The target is a cupin domain-containing protein from the Terrabacteria group, possibly a single domain of a longer chain.

Target sequence: MGHQVGQQQRLIETPTVRVTRWTLPSGHGTGRHRHEHDYVVVPMTGGTLNVIDASGESTTMQQVAGEPYAGSAGVEHDVVGADSSNVVFIEVELLMR

The site lies mostly on β-strands and includes target V51, the stretch from S58 to Q62, Y69 to G71, V75 and H77, with E67 in a loop. The binder is a nanobody, numbered sequentially along its chain, and every edit is made to it.

Starting nanobody: QVQLQESGGGLVQPGGSLRLSCAASGRTFSGYGMSWFRQAPGKEREFVAVALSSRGARFYADSVQGRFTVSRDDAKNTVYLQMNSLKPEDTAVYYCAITPNVFPNFKPLYWGQGTQVTVSA

Structure prediction before any mutation:
Amino acid sequence: MGHQVGQQQRLIETPTVRVTRWTLPSGHGTGRHRHEHDYVVVPMTGGTLNVIDASGESTTMQQVAGEPYAGSAGVEHDVVGADSSNVVFIEVELLMR
Amino acid sequence: QVQLQESGGGLVQPGGSLRLSCAASGRTFSGYGMSWFRQAPGKEREFVAVALSSRGARFYADSVQGRFTVSRDDAKNTVYLQMNSLKPEDTAVYYCAITPNVFPNFKPLYWGQGTQVTVSA
Repeated sequence: MGHQVGQQQRLIETPTVRVTRWTLPSGHGTGRHRHEHDYVVVPMTGGTLNVIDASGESTTMQQVAGEPYAGSAGVEHDVVGADSSNVVFIEVELLMR
Repeated sequence: QVQLQESGGGLVQPGGSLRLSCAASGRTFSGYGMSWFRQAPGKEREFVAVALSSRGARFYADSVQGRFTVSRDDAKNTVYLQMNSLKPEDTAVYYCAITPNVFPNFKPLYWGQGTQVTVSA
């Protein structure tokens, strides 16, 4: 049984960049997905997320508002809100033409 | 030449605490993840925690979340692991490592020599 999917809002899309806001209430996730592009995450609220990898192994991530981190193309995971408040972050994908 | 030197390991009773330190030398690592791994006898080395930057995201293995806290001081080129509520299953050699600052690929670029942590009554 899967979890509920959080809110995904496309903010910007050009030939070279795609920007999405994710809002993840507790227990809501991105859904299992594979990143086709390198990306940057900019946490807006900060907070706790569970990251479930392709093998089903889970880790806990604690985001800090305003402290970005990079992610690699090819990663497959599901990211689920695990905070008492909504976790909001911006995802910037670097598109190749 | 890069060197990573762990300290702070030792013998502790269940429920106790230890703080590990790892001083890096040879260059600064402010643009890298500073992380901890551990290896119990007969098991593979496993990820414990990473601090992606001095103030940024932290990742924890689920087995230590809520009990362990990773931190770093870039001015001292040092990463720390505060270990609370220790259990016998935390017994392992703990290794400091430098990893890429690119989630989720934390494949270590440099390893420390390890420090033994033993949790027993």

All structures here are computational predictions, and the outcomes are calculated from their interfaces rather than measured.

The binding outlook for R55->Y + F103->Y is likely neutral against the starting design. In CDR2, Y55 still rests against target E67 but loses arginine's salt bridge. In CDR3, Y103 trades target V51 for V75 and adds a hydrogen bond to H77. Loss and gain may cancel, and neither edit is kept.

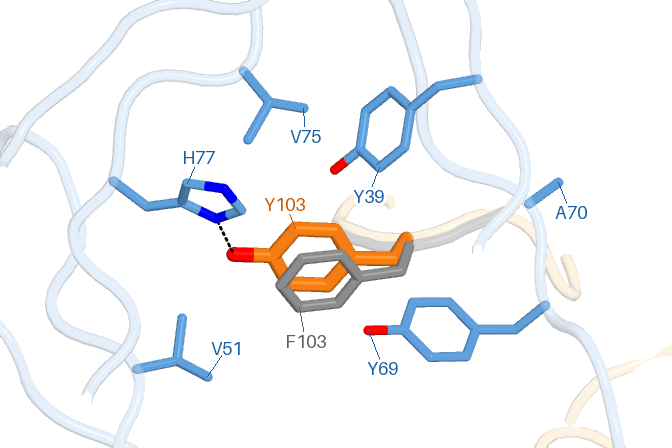
F103->Y near target Y69, V75 and H77, with the old side chain gray, the new one orange and target residues blue. Here and below, any dashes link polar atoms that lie close in one sampled model; a bond that most other predictions lack is treated as absent in the text.

The R55->H + P104->W candidate is predicted to be a far worse binder than the starting design. It has no reliable placement on the target. Histidine is a poor salt-bridge partner for target E67, and tryptophan may be too bulky where proline meets target V75, but either could be responsible.

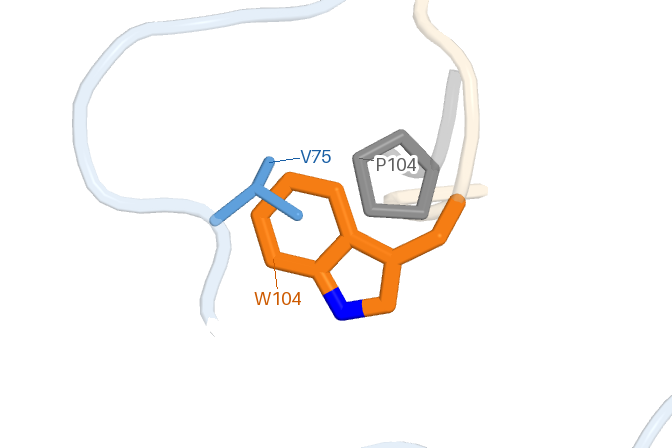
P104->W beside target V75.

When F59->Y is introduced into the starting design, predicted binding is greatly weakened. Binder F59, in CDR2, lies against target M61, and with tyrosine no dependable complex emerges. The only addition is a hydroxyl, which suggests little room for a polar group there.

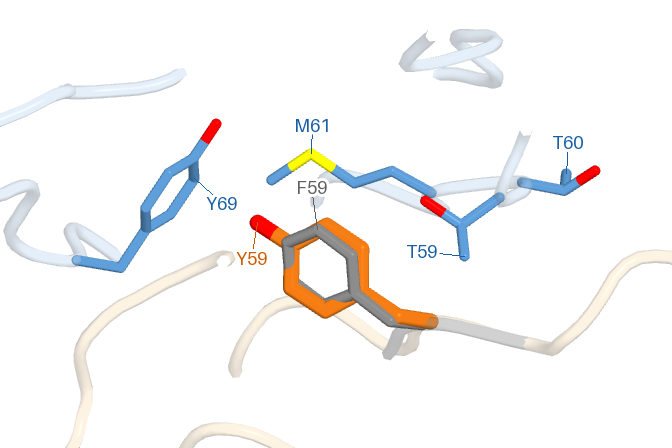
F59->Y near target T59, T60, M61 and Y69.

The T28->S + A57->P mutant is expected to bind more tightly than the starting design. Position 28, in CDR1, makes no lasting contact before or after. In CDR2, P57 keeps alanine's contact with target Y69 and also reaches M61. Extra nonpolar packing and a stiffer loop are plausible causes, though proline is not tested alone. Both edits carry forward.

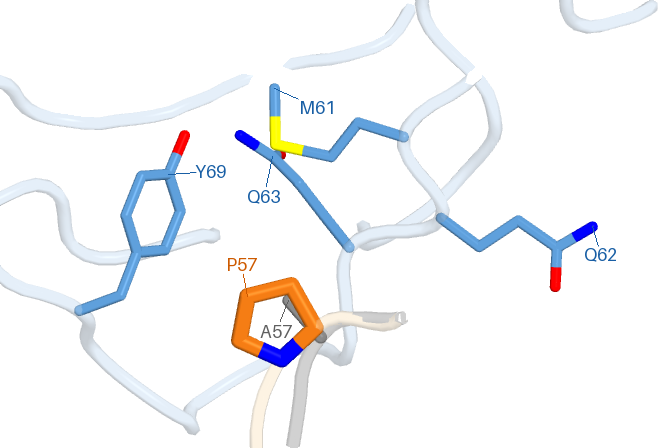
A57->P near target M61 and Y69.

L52->P is flagged as a predicted affinity gain over the best design so far. Binder L52, in CDR2, by now only grazes target Y69, and proline has no consistent contact, so contacts do not explain the gain. Proline may help set the loop's shape. The edit is kept.

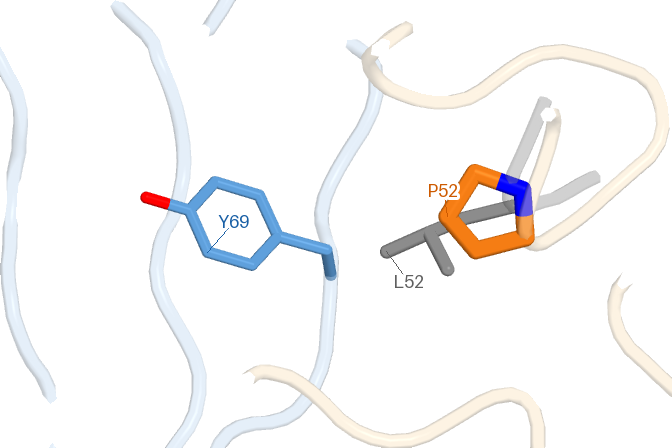
L52->P near target Y69.

With F59->Q + F103->N applied, binding is predicted to fall sharply. Binder Q59 retains target M61 and hydrogen-bonds to T59. Binder N103 only brushes target V75, giving up packing against V51, Y69 and H77 and backbone hydrogen bonds to A70 and S72. The nanobody shifts, its V102 leaving target A70 to S72 and its N105 meeting target D53. Losing the ring at 103 may unseat CDR3.

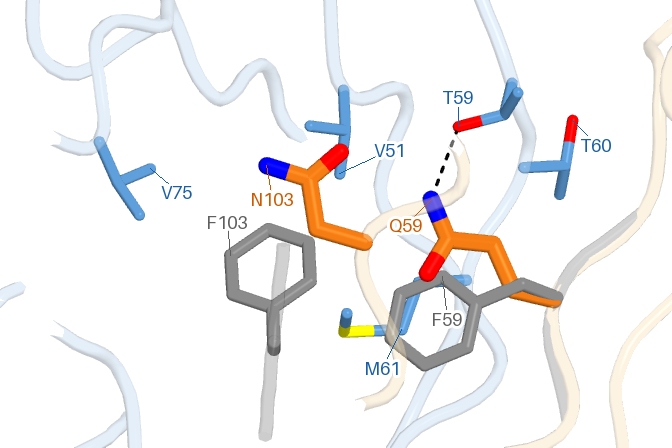
F59->Q + F103->N near target T59, M61 and V75, with the old binder laid onto the new pose.

The predicted binding outlook for P104->N is strongly negative. Asparagine still contacts target V75, but neighboring binder F103 loses target V51 and its backbone bonds to A70 and S72, while gaining G71. A polar, more flexible residue seems to seat the loop poorly on this hydrophobic patch.

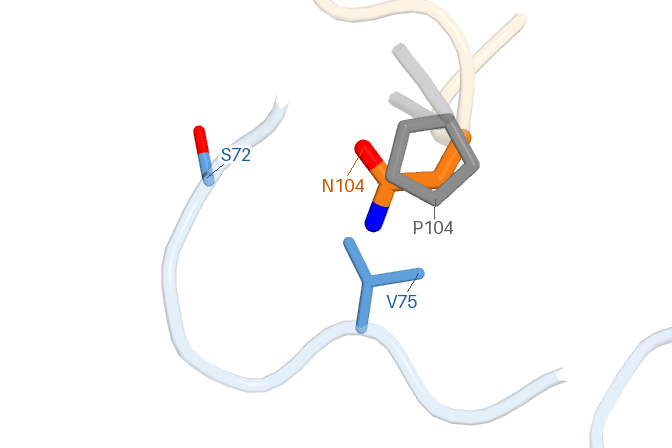
P104->N near target S72 and V75.

The F103->P + L109->D candidate is modelled as a far worse binder than the best design so far. Its position on the target is uncertain. Proline removes both the ring that meets target V51, Y69 and H77 and a backbone hydrogen-bond donor. Binder L109, also in CDR3, has no stable target contact, though a charge there could disturb the loop.

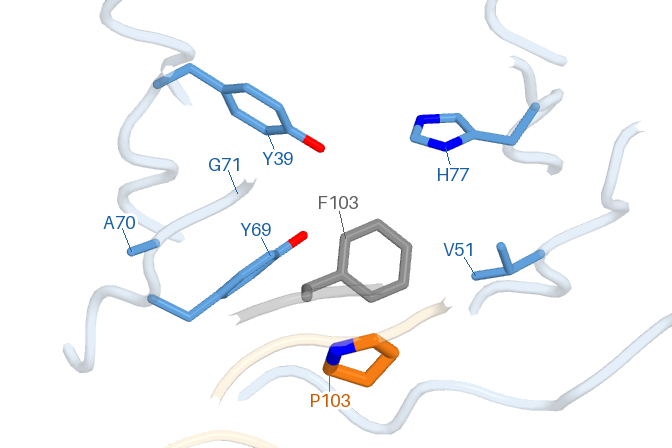
F103->P near target V51, Y69 and H77, with the variant laid onto the earlier pose.

When S28->I + R55->L is introduced into the best design so far, computed binding is much weaker. Binder position 28 stays off the interface. Leucine still touches target E67 but cannot pair with its charge, making the lost salt bridge the likelier cause.

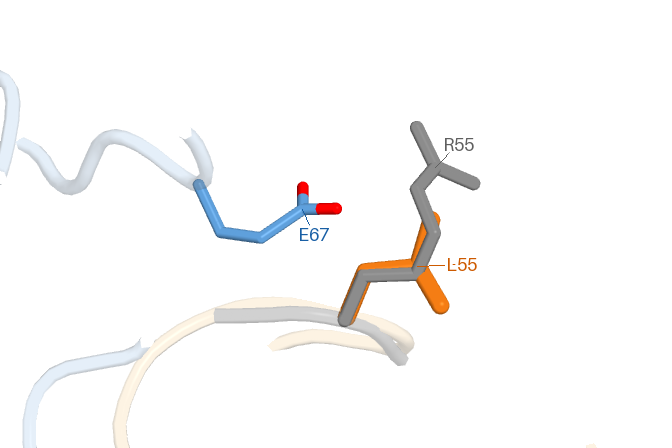
R55->L beside target E67.

The G56->S + V102->I mutant is expected to bind far less tightly than the best design so far. Beforehand, binder G56 skims target V64, E67 and P68, while binder V102 sits against target A70, G71 and S72. Both replacements are larger and may crowd these spots, but there is no trustworthy complex to inspect.

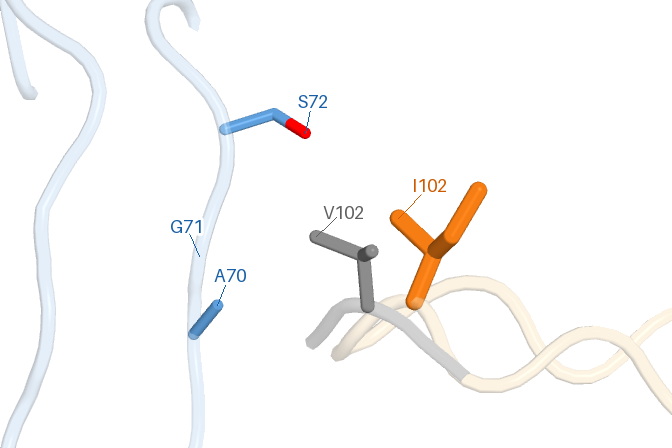
V102->I near target A70, G71 and S72.

F103->Y + P104->L is flagged as a predicted gain in affinity. Binder Y103 lies against target Y69, V75 and H77 and hydrogen-bonds to H77, while position 104 switches from target V75 to V51. The backbone bonds to target A70 and S72 disappear, as do binder V102's contacts. Tyrosine also leaves V51 in the first candidate, so leucine may complement it by covering that nonpolar side chain. Both edits carry forward.

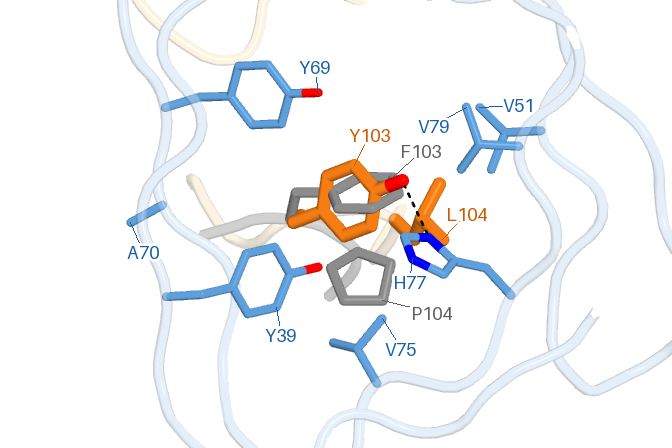
F103->Y + P104->L among target V51, Y69, V75 and H77.

With P57->I + L104->V applied, modelled binding is greatly reduced. No convincing bound arrangement is found. These β-branched residues may fit poorly where proline meets target M61 and Y69 and where the longer leucine reaches target V51.

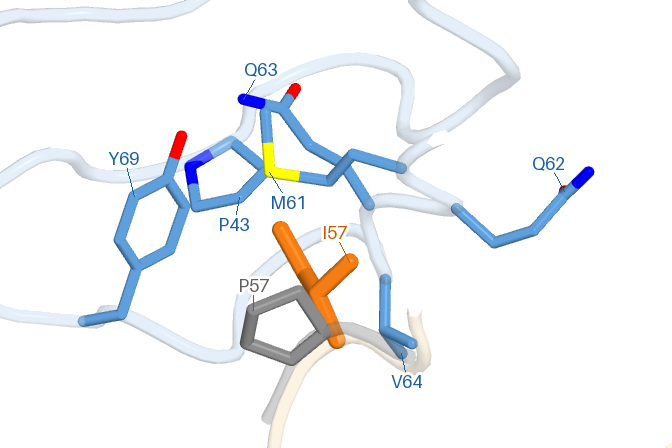
P57->I near target M61 and Y69, with the variant laid onto the earlier pose.

For R55->Y + L104->Q, the computed binding outlook is strongly negative. The salt bridge to target E67 goes, although binder G56 gains a backbone hydrogen bond to that residue. Binder Q104 meets target H77 instead of V51, and binder framework residue F47 loses target T59. Since R55->Y also appears in a neutral candidate, suspicion leans toward the loss of leucine's hydrophobic contact.

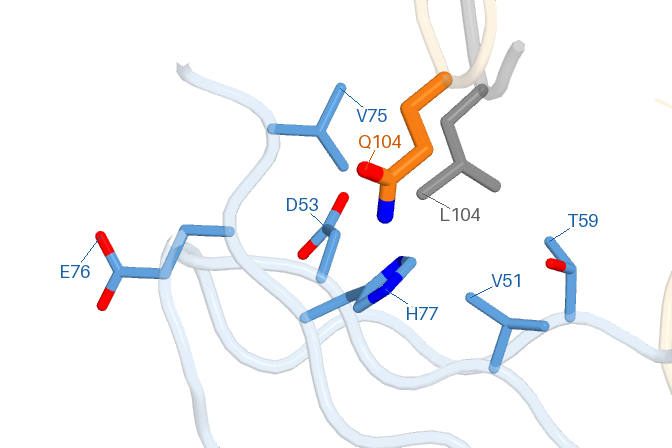
L104->Q near target V51, V75 and H77.

The R58->K + Y103->I candidate is predicted to be a much poorer binder than the best design so far. In CDR2, K58 preserves the backbone hydrogen bond to target Q62. Binder I103 holds target Y69 but loses V75 and H77, hydrogen bond included. Binder L104 picks up target H77, which apparently cannot make up for the missing ring.

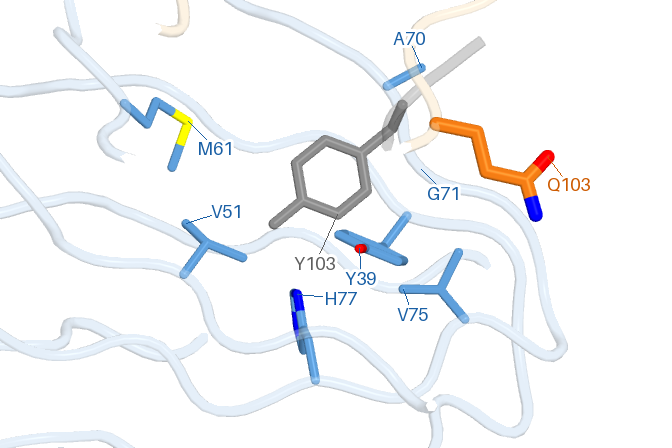
Y103->Q near target V75 and H77, with the variant laid onto the earlier pose.

That substitution, Y103->Q, belongs to the candidate tried immediately before R58->K + Y103->I, namely P57->Y + Y103->Q, for which predicted binding is also greatly weakened. It has no reliable placement. Glutamine cannot supply a ring against target Y69, V75 and H77, and tyrosine at binder position 57 may crowd target M61 and Y69. Neither candidate is kept.

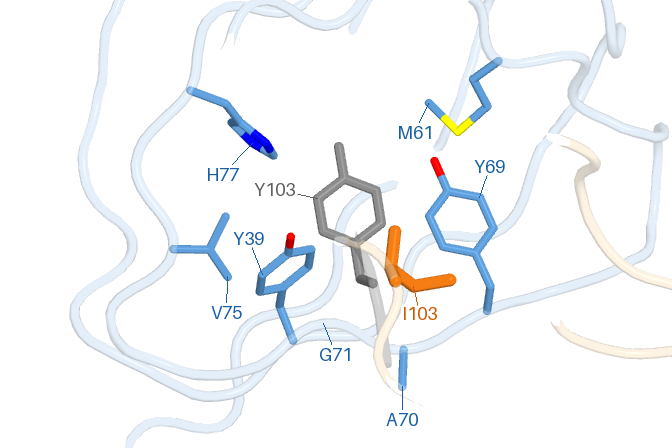
Y103->I near target Y69, V75 and H77.

The Y103->I + L104->S mutant is expected to bind far more weakly than the best design so far. Isoleucine again keeps only target Y69, and serine leaves target V51 and scarcely reaches V75. Much of CDR3's nonpolar coverage is gone, which probably accounts for the drop.

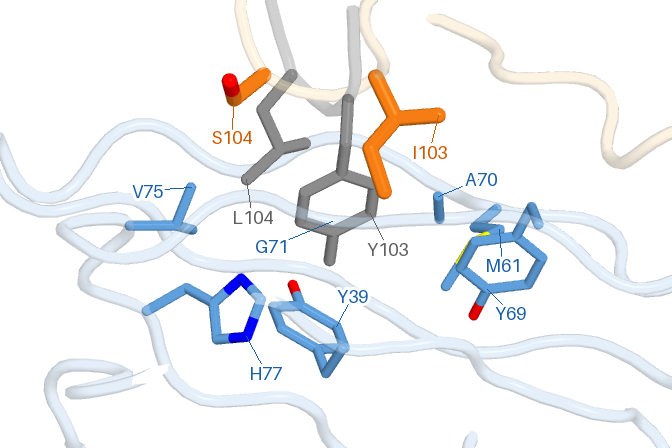
Y103->I + L104->S near target Y69, V75 and H77.

P57->H is flagged as making little difference to predicted affinity. Histidine contacts target M61 and Y69 as proline does, suggesting that this packing does not require proline's rigidity. Proline stays.

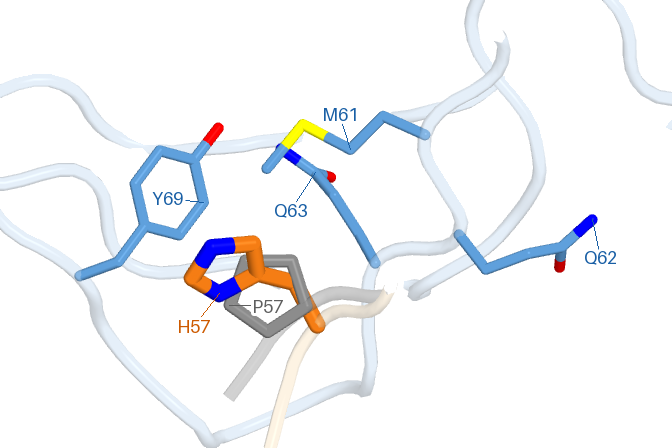
P57->H near target M61 and Y69.

The best design overall carries T28->S + L52->P + A57->P + F103->Y + P104->L. It is predicted to bind far better than the start, with a confidently modelled interface.

Final nanobody: QVQLQESGGGLVQPGGSLRLSCAASGRSFSGYGMSWFRQAPGKEREFVAVAPSSRGPRFYADSVQGRFTVSRDDAKNTVYLQMNSLKPEDTAVYYCAITPNVYLNFKPLYWGQGTQVTVSA

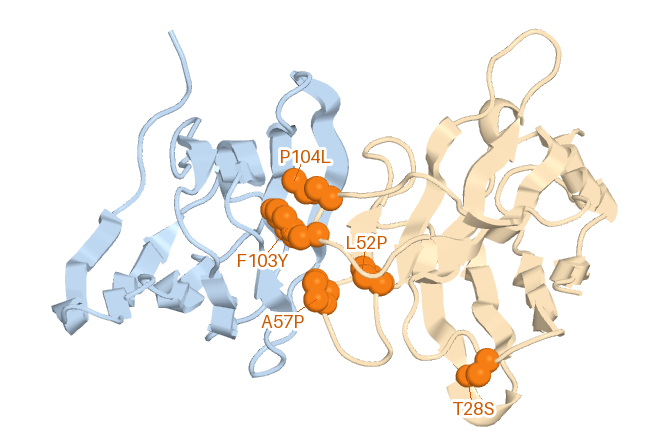
The final complex, with the target pale blue, the binder pale orange and side chains that differ from the start as orange spheres.

In CDR3, the predictions favor an aromatic residue at 103 against target Y69 and H77, ideally tyrosine paired with a leucine at 104 that covers target V51. In CDR2, they favor proline at 52, arginine at 55 opposite target E67, proline or histidine at 57 across target M61 and Y69, and phenylalanine at 59 on target M61. Binder R58 and Y60 form backbone hydrogen bonds with target Q62 and T60, while binder F47, D62, Q65 and F106 line target S58 to T60.

The predictions disfavor a hydroxyl on binder F59, nonaromatic residues at 103 and polar residues at 104. Leucine or histidine at 55, tryptophan or valine at 104, isoleucine or tyrosine at 57, and added bulk at 56 or 102 also look risky, though each is seen only alongside another edit.